Interviewer: What chemical problem does this site pose?

Designer: It is a helical surface on a GIY-YIG nuclease family protein from the Terrabacteria group, where aromatic and aliphatic side chains lie among charged and polar ones. A binder has to cover the greasy parts without stranding polar groups that would otherwise bond to water. All structures and outcomes here are computed, and only experiments could confirm them.

Interviewer: The target sequence is: MDQDLHGLEATNKVDWVALAHGGGYLKVGIAQTLEWDGSDRTLGLLQAKWSTCLAFAAGGELRKLYPDHAALPWKIVLSCQSEPDERTKEFVRRAAETTRQEGGDFIIERQWEAG

The starting binder, a nanobody, is: QVQLVESGGGSAQPGGSLRLSCAVSGSSSFILAVGWFRQAPGKQRELVARIRVIRKTINYADSVKGRFTISRDNGWNTVYLQSNSLKPEDSAVYYCNVRAFNPYPMSAYNYWGQGTQVTVSS

Predicted starting complex, target first:
């Protein structure tokens, strides 16, 4: 198992921040380090990680660390190398509604194998 | 499930004070906002005060600004409304409200207490 201190197991950390291709928004990234098994444990980790990213992006820390981009929109990005299970997709859909109410968005990105 | 129990309501004279408390239980939810609403007979429920937890902002209805203060304990187990300089127009049932994201089913919900009556004599 990948035990990198980033990813879903590191629920108190943001994994990465990047400017989207084209420069239109900031990505606040969640790296996939676990298999998608649809378990209560994995979804609990994802929810905790999402809440950490949301507090970082909406709570002001993102703008403090990246002041030159403070006016840009932001999105939390779940970076997936494979298609998530249906429970995970539903979580992202529902959490995205909440994320939009806090001024951003939450999306799934396929990294490769999608095309 | 988040469960809310209000207390501290009652009768007051004009210019008096009441402190409302809301006990919040049913942990494991991600709390997004806490607040107080009120409803007078024949009127729609209206916002009194709200804390947005992530943005760290507090909003008050214009009618209560400077007189009412919303607060909470460090653990978000109790939400308070300190209601000073009470007026007869403040008479209403006061409801605690919590908006929280639940993991099962996955959604943000608004939770309401049963309400506590505040009556300010004219």
């Amino acid at each position: 198992m990948d035990q990198d201190l980033h990813g879903l197991e590191a629920t108190n950390k943001v994994d990465w921040v990047a400017l989207a291709h084209g420069g239109g928004y900031l990505k606040v990234g969640i790296a996939q380090t676990l298999e998608w098994d649809g378990s209560d444990r994995t979804l609990g980790l994802l929810q905790a990680k999402w809440s950490t990213c949301l507090a970082f992006a909406a709570g002001g820390e993102l703008r403090k660390l990246y002041p030159d981009h403070a006016a840009l929109p932001w999105k939390i990005v779940l970076s997936c190398q494979s298609e998530p299970d249906e429970r995970t997709k539903e979580f992202v859909r529902r959490a995205a509604e909440t994320t939009r109410q806090e001024g951003g968005d939450f999306i799934i990105e396929r990294q490769w194998e999608a095309g | 499930q988040v469960q809310l129990v209000e207390s501290g309501g009652g009768s007051a004279q004009p210019g008096g004070s009441l402190r409302l408390s809301c006990a919040v239980s049913g942990s494991s939810s991600f709390i997004l906002a806490v607040g107080w609403f009120r409803q007078a007979p024949g009127k729609q429920r209206e916002l009194v005060a709200r804390i947005r937890v992530i943005r760290k902002t507090i909003n008050y209805a214009d009618s209560v600004k400077g007189r009412f203060t919303i607060s909470r304990d460090n653990g978000w187990n109790t939400v308070y409304l300190q209601s000073n300089s009470l007026k007869p127009e403040d008479s209403a049932v006061y409801y605690c409200n919590v908006r929280a994201f639940n993991p099962y089913p996955m959604s943000a919900y608004n939770y309401w207490g049963q309400g506590t009556q505040v009556t300010v004599s004219s």

How do they meet?

Designer: Numbering runs sequentially along each chain, with no antibody scheme. The binder's CDR1 loop lies against the target's Trp50 and Ser51, CDR2 reaches Glu102, and CDR3 covers the area around Phe91. Each variant is compared with the best design so far, the parent sequence.

Interviewer: Any binding penalty from Ser28Asp?

Designer: None predicted, and no bonus either. Neither serine nor aspartate at this CDR1 position keeps a steady hold on the target, so the new charge has no evident partner. The binder's Pro103 gains contact with the target's Gln47, but the parent sequence stays.

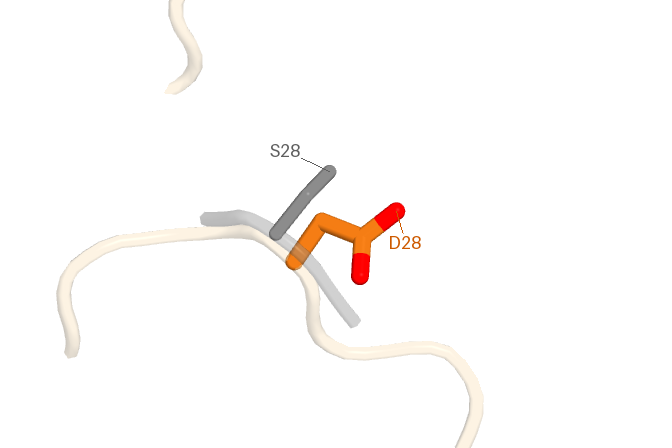
Ser28Asp has no target residue near enough to draw; close-ups show old side chains in gray, new ones in orange and target residues in blue. In every panel, a dashed line is a polar contact in that particular model; some don't hold up in repeat predictions, and the text doesn't count them.

Interviewer: Does Ile54Leu with Arg55Ala improve binding, or is it a liability?

Designer: It's a predicted liability. In CDR2, Ile54 rests against the target's Leu54, Ala58 and Glu102, while Arg55 forms a salt bridge with Glu102 and hydrogen bonds to the nearby backbone. Alanine's side chain can do neither, which may matter, but the variant has no reliable pose and the edits can't be separated.

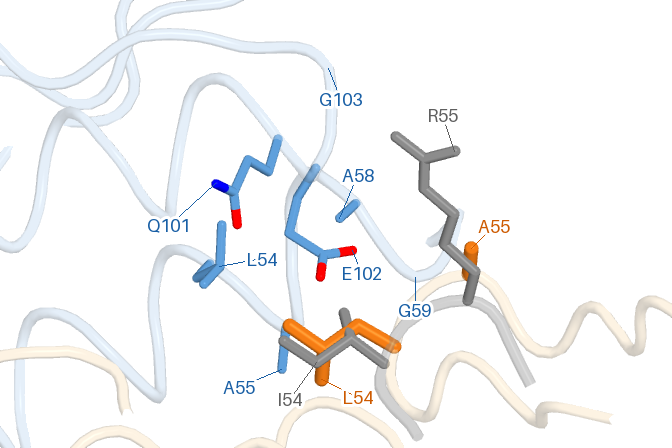
Ile54Leu and Arg55Ala are shown with the target's Leu54, Ala58, Gln101 and Glu102.

Interviewer: Can you tell me whether Phe30Tyr with Phe101Pro damages the interface?

Designer: Yes, predicted binding suffers badly. Phe30 in CDR1 covers the target's Trp50, Ser51 and Leu54, and Phe101 in CDR3 nestles among Gln47, Trp50, Phe91, Arg94 and Ala95. Tyrosine adds a hydroxyl, while proline removes a ring and constrains the backbone. Either could be why no convincing complex emerges.

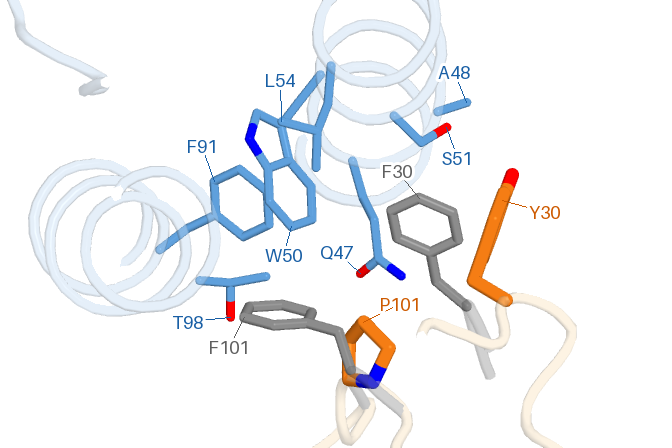
Phe30Tyr and Phe101Pro are laid onto the earlier design's pose, near the target's Trp50, Ser51 and Phe91.

Interviewer: Any penalty from Arg55Phe with Arg99Ser?

Designer: Yes, a large predicted penalty, and the binder's placement becomes uncertain. Besides Arg55's bonds around the target's Glu102, the parent sequence has a hydrogen bond from Arg99 in CDR3 to the target's Gln101. Phenylalanine lacks a donor and serine is short, so this polar patch plausibly loses both partners.

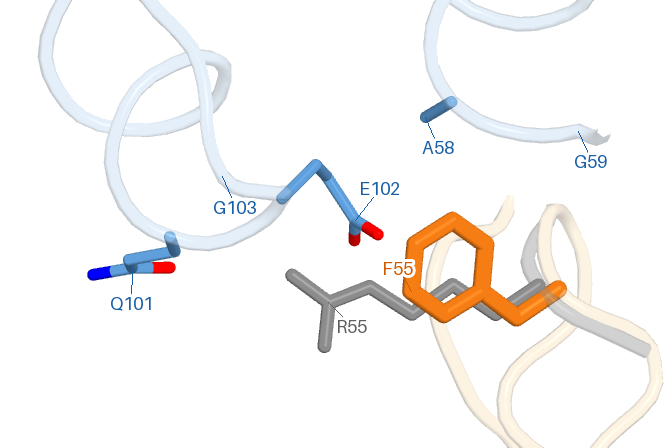
Arg55Phe is laid onto the earlier design's pose, beside the target's Gln101 and Glu102.

Interviewer: Does Phe30Ile with Ile54Pro help binding, or is it a liability?

Designer: It's a severe liability in the prediction, with no dependable pose. Both original residues touch the target's Leu54, so that patch is altered from two sides. Proline might also distort CDR2, though its share of the blame is unknown.

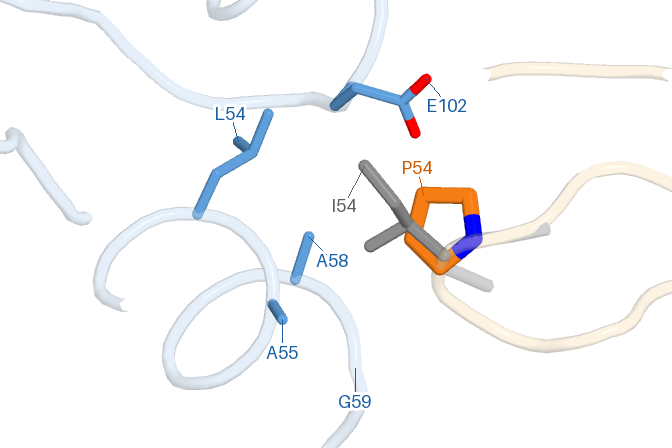
Ile54Pro is laid onto the earlier design's pose, near the target's Leu54, Ala58 and Glu102.

Interviewer: Would you say Ser28Val damages the interface?

Designer: No, predicted binding holds about level. Valine, like serine, finds no lasting target contact. With polar, acidic and greasy side chains all faring alike, this position seems tolerant. The parent sequence is still the starting design.

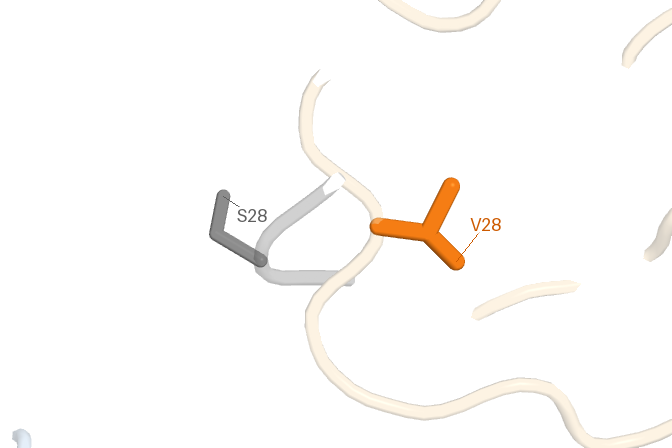
Ser28Val is shown with no target residue close enough to draw.

Interviewer: Any binding penalty from Pro103Asp with Ser107Arg?

Designer: Yes, a heavy one is predicted. In CDR3, Pro103 only grazes the target's Gln47, and Ser107 its Arg94. The new arginine could repel Arg94, and the aspartate could be poorly suited to its surroundings, but without a trustworthy pose these remain guesses.

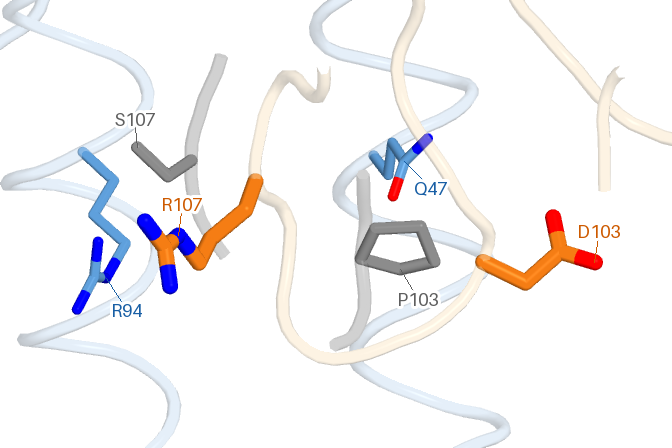
Pro103Asp and Ser107Arg appear with the target's Gln47 and Arg94.

Interviewer: Does Phe30Val improve binding, or is it a liability?

Designer: It improves predicted binding and is carried forward. The ring lay on the target's Trp50, Ser51 and Leu54, whereas valine sits against Gln47 and Ser51. A compact, branched side chain may let CDR1 settle closer to that helix. This edit stands alone, so the credit is its own.

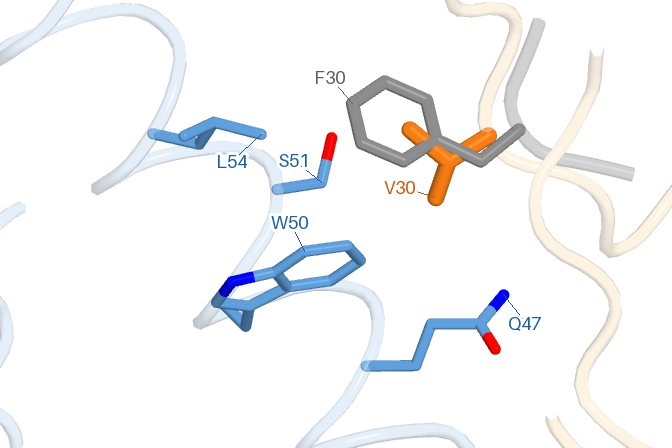
Phe30Val is shown against the target's Gln47, Trp50, Ser51 and Leu54.

Interviewer: Can you tell me whether Asn102Trp harms the interface?

Designer: Yes, modelled binding suffers greatly, and no clear pose remains. The binder's Asn102 merely brushes the target's Gln47, so lost contacts don't explain it. Perhaps CDR3 needs asparagine for its shape, or cannot accommodate so large a ring.

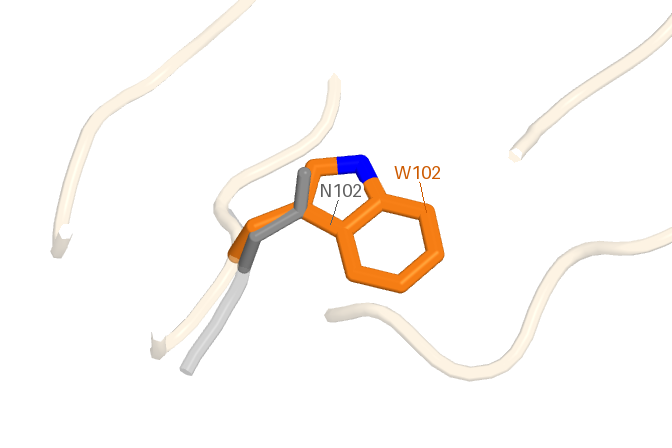
Asn102Trp is shown with no target residue within drawing range.

Interviewer: Any penalty from Arg55Tyr with Pro103Asn?

Designer: Yes, a steep predicted penalty, again without a credible pose. Tyrosine cannot reproduce Arg55's salt bridge to the target's Glu102, and asparagine loosens the backbone where proline skimmed Gln47. Either change, or both, could be responsible.

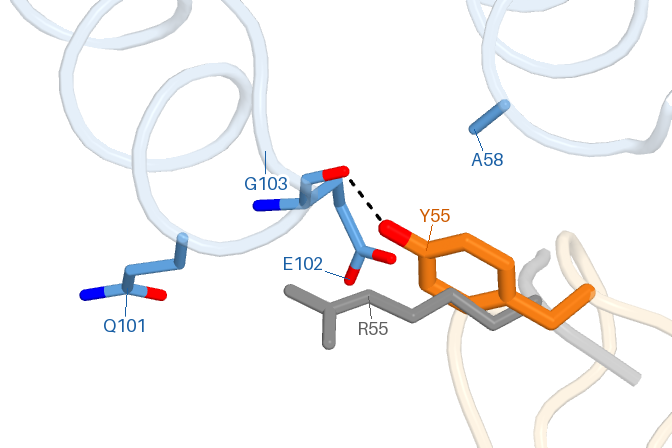
Arg55Tyr is shown near the target's Gln101 and Glu102.

Interviewer: Is Phe101Met an improvement or a liability?

Designer: It's a major predicted liability, leaving the binder without a settled position. Methionine is hydrophobic too, but thin and flexible. I infer that the space among the target's Trp50, Phe91, Arg94 and Ala95 needs a broad, rigid ring, which also fits the earlier variant with proline here.

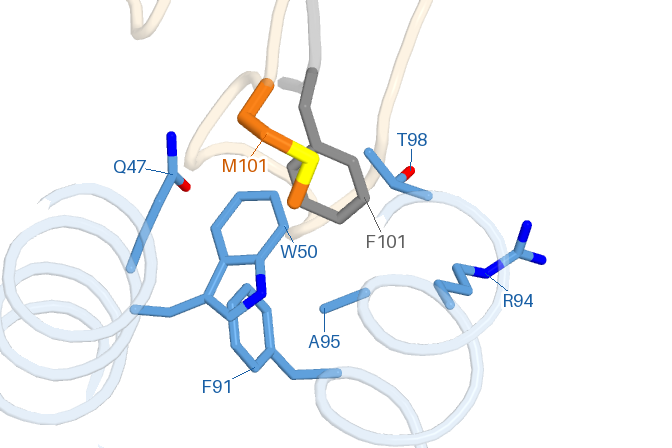
Phe101Met is shown among the target's Trp50, Phe91, Arg94 and Ala95.

Interviewer: Would you be able to tell me whether Ser28Asp with Pro103Phe damages the interface?

Designer: No, it likely benefits binding, by the prediction, and both edits join the parent sequence. Where proline hardly reached the target's Gln47, Phe103 spreads across Asp40, Leu43, Gly44, Gln47 and Phe91, and its backbone hydrogen bonds to Gln47. The binder's Met106 gives up its contact with Leu43.

Position 28 has a backbone hydrogen bond to Gln47 in this parent sequence, and aspartate simply keeps it. Since Ser28Asp was neutral earlier, the new ring is the probable source of the gain.

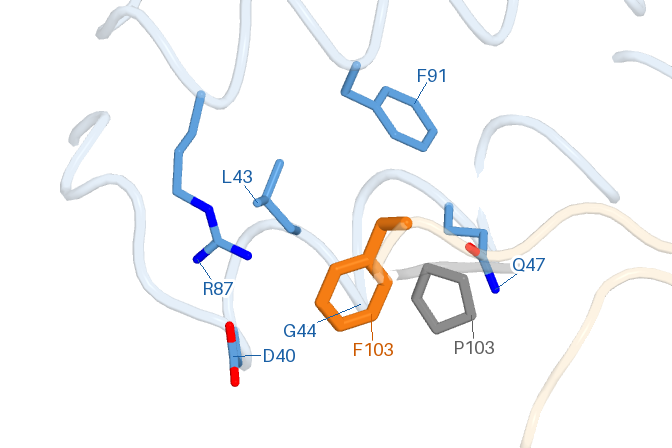
Pro103Phe is shown with the target's Asp40, Leu43, Gly44, Gln47 and Phe91.

Interviewer: Any binding penalty from Val30Asn with Ile54His?

Designer: Yes, a large one is computed. Asn30 hydrogen bonds to the target's Ser51 but leaves Gln47. His54 trades Glu102 for Ala55 and makes a backbone hydrogen bond with the target's Gly59. The binder also loses Asp28's bond to Gln47 and Phe103's contact with Gly44. The new hydrogen bonds may not repay the cost of pulling polar groups out of water.

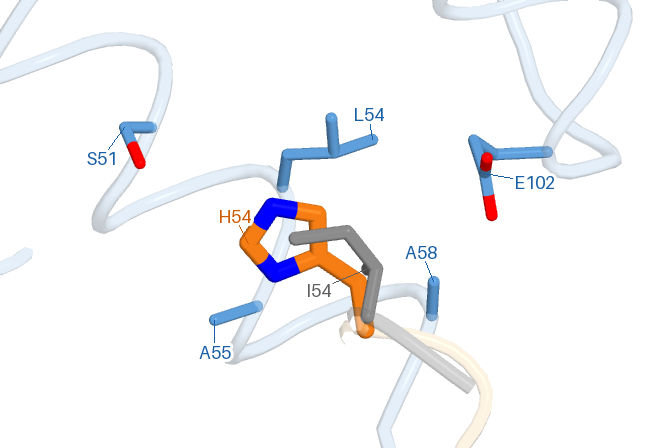
Ile54His is shown near the target's Leu54, Ala55 and Glu102.

Interviewer: Does Val30Leu with Ile54Leu improve binding, or is it a liability?

Designer: It's a liability in the model. Leu30 touches the target's Trp50 and Ser51 but no longer Gln47, while the binder's Leu54 keeps isoleucine's contacts and adds Ala55. Both Asp28 and Phe103 lose their backbone bonds to Gln47, suggesting that even conservative shape changes can shift the loops.

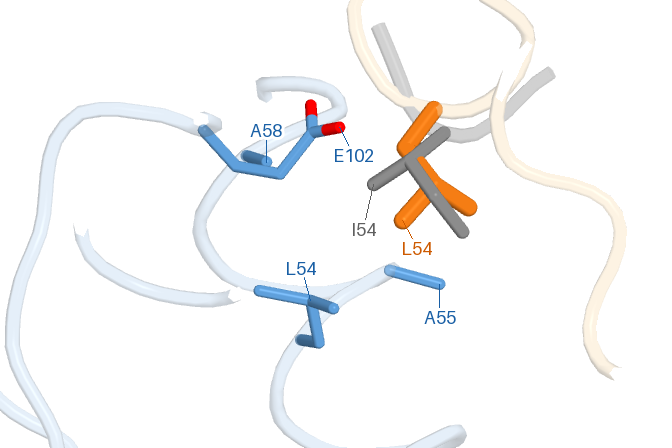
Ile54Leu is shown beside the target's Leu54, Ala55, Ala58 and Glu102.

Interviewer: Can you tell me whether Val30Leu with Met106Leu damages the interface?

Designer: Yes, binding is expected to suffer. In CDR3, Leu106 still lies on the target's Glu90, Phe91 and Arg94, but lacks Met106's backbone bond to Arg94. The binder's Ile54 slips off Glu102, and Phe103 off Asp40. Again Leu30 misses Gln47 and Asp28's bond disappears, which casts suspicion on Leu30 without isolating it.

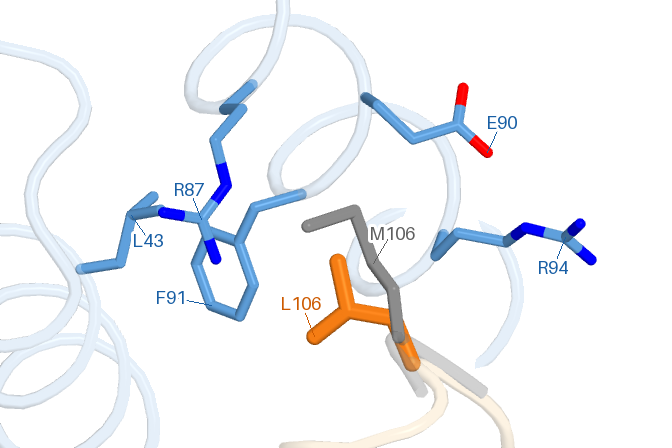
Met106Leu is shown with the target's Glu90, Phe91 and Arg94.

Interviewer: Any penalty from Arg55Gln?

Designer: None predicted, nor any bonus, so Arg55 stays. Glutamine gives up the salt bridge but hydrogen bonds to both the side chain and backbone of the target's Glu102. A long, flexible donor appears sufficient without the charge, and the earlier alanine, phenylalanine and tyrosine don't fit that description.

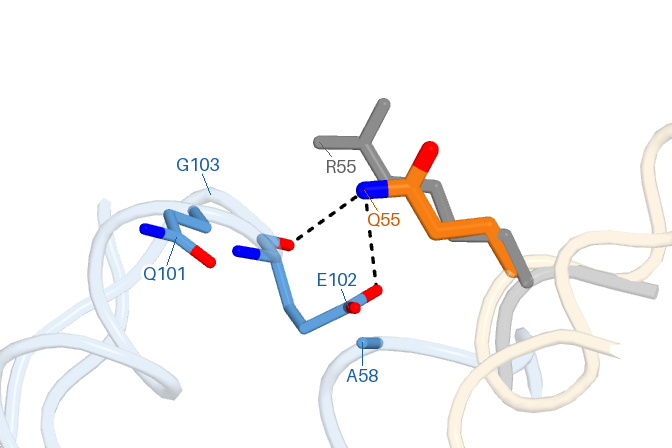
Arg55Gln is shown beside the target's Gln101 and Glu102.

Interviewer: Does Leu32Tyr with Ile54Arg help, or is it a liability?

Designer: It's a serious predicted liability, with no firm pose. Leu32 in CDR1 rests on the target's Thr98, and Ile54 on its Leu54 and Glu102. Both replacements are bigger and more polar, so crowding or a buried charge could outweigh any attraction to Glu102.

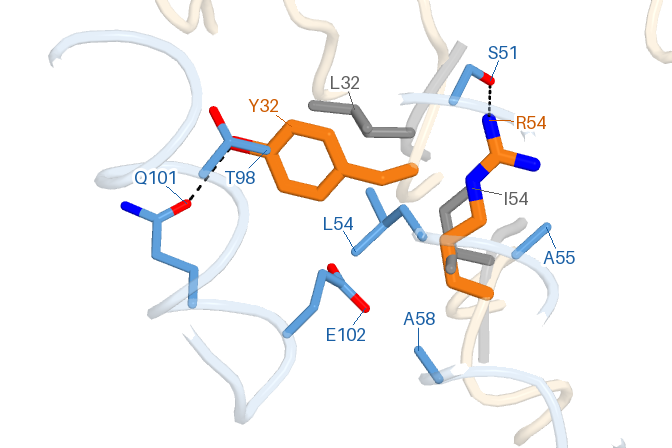
Leu32Tyr and Ile54Arg appear with the target's Leu54, Thr98 and Glu102.

Interviewer: Would you say Arg52Asn with Tyr104Arg damages the interface?

Designer: No, predicted binding benefits, and both edits are kept. In CDR2, Arg52 bonded to the backbone of the target's Gln101, whereas Asn52 hydrogen bonds to Glu102. Arg55 packs less against Glu102 but keeps its salt bridge. In CDR3, Tyr104 only skirted the target's Arg87, while Arg104 lies against Asp40 and forms a salt bridge with it. Each acid gains a suitable partner, though the credit can't be divided.

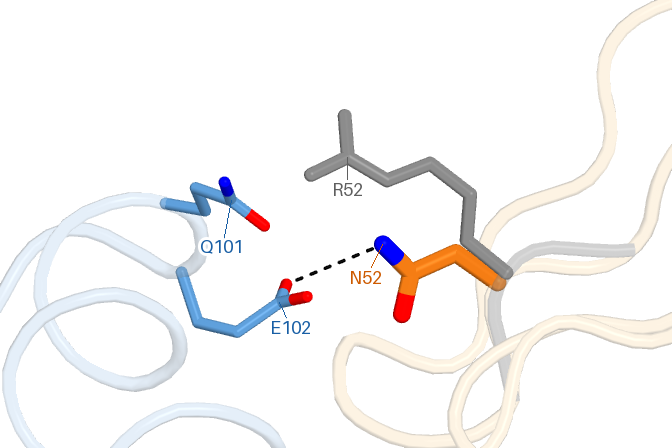
Arg52Asn is shown with the target's Gln101 and Glu102.

Interviewer: Which design comes out best overall?

Designer: That last variant, carrying Ser28Asp, Phe30Val, Arg52Asn, Pro103Phe and Tyr104Arg. Its predicted binding is far better than the starting design's, and its interface is modelled with confidence.

Its sequence is: QVQLVESGGGSAQPGGSLRLSCAVSGSDSVILAVGWFRQAPGKQRELVARINVIRKTINYADSVKGRFTISRDNGWNTVYLQSNSLKPEDSAVYYCNVRAFNFRPMSAYNYWGQGTQVTVSS

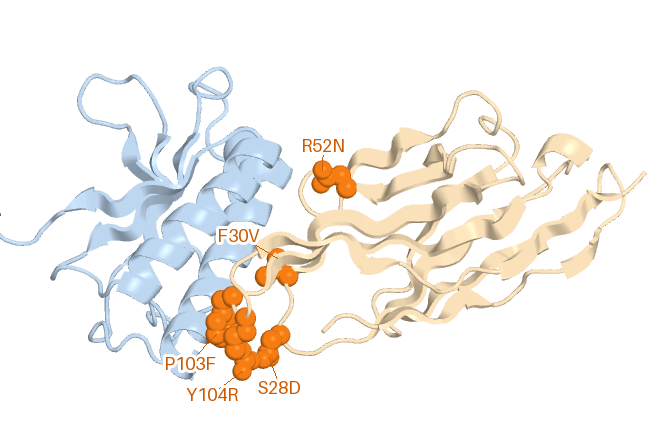
The whole final complex shows the target in pale blue, the binder in pale orange and side chains that differ from the start as orange spheres.

Interviewer: So what does this target want from a binder?

Designer: The predictions favor a hydrophobic center with polar partners at its edges. In CDR3, they favor phenylalanine at 101 against the target's Trp50 and Phe91, another at 103 over Leu43 and Gly44, and methionine at 106 along Arg94. Compact valine suits binder position 30, near the target's Gln47, which also takes backbone hydrogen bonds from positions 28 and 103. The side chain at 28 seems to matter little. Leu32 and Ile54 complete the packing.

At the edges, they favor arginine at 104 for the target's Asp40 and, for its Glu102, asparagine at 52 with arginine or glutamine at 55.

The clearest things to avoid are losing the ring at 101 and putting tryptophan at 102. On weaker evidence from paired edits, the predictions also discourage leucine or asparagine at 30, replacing Ile54, aromatics at 55, and small polar residues at 103.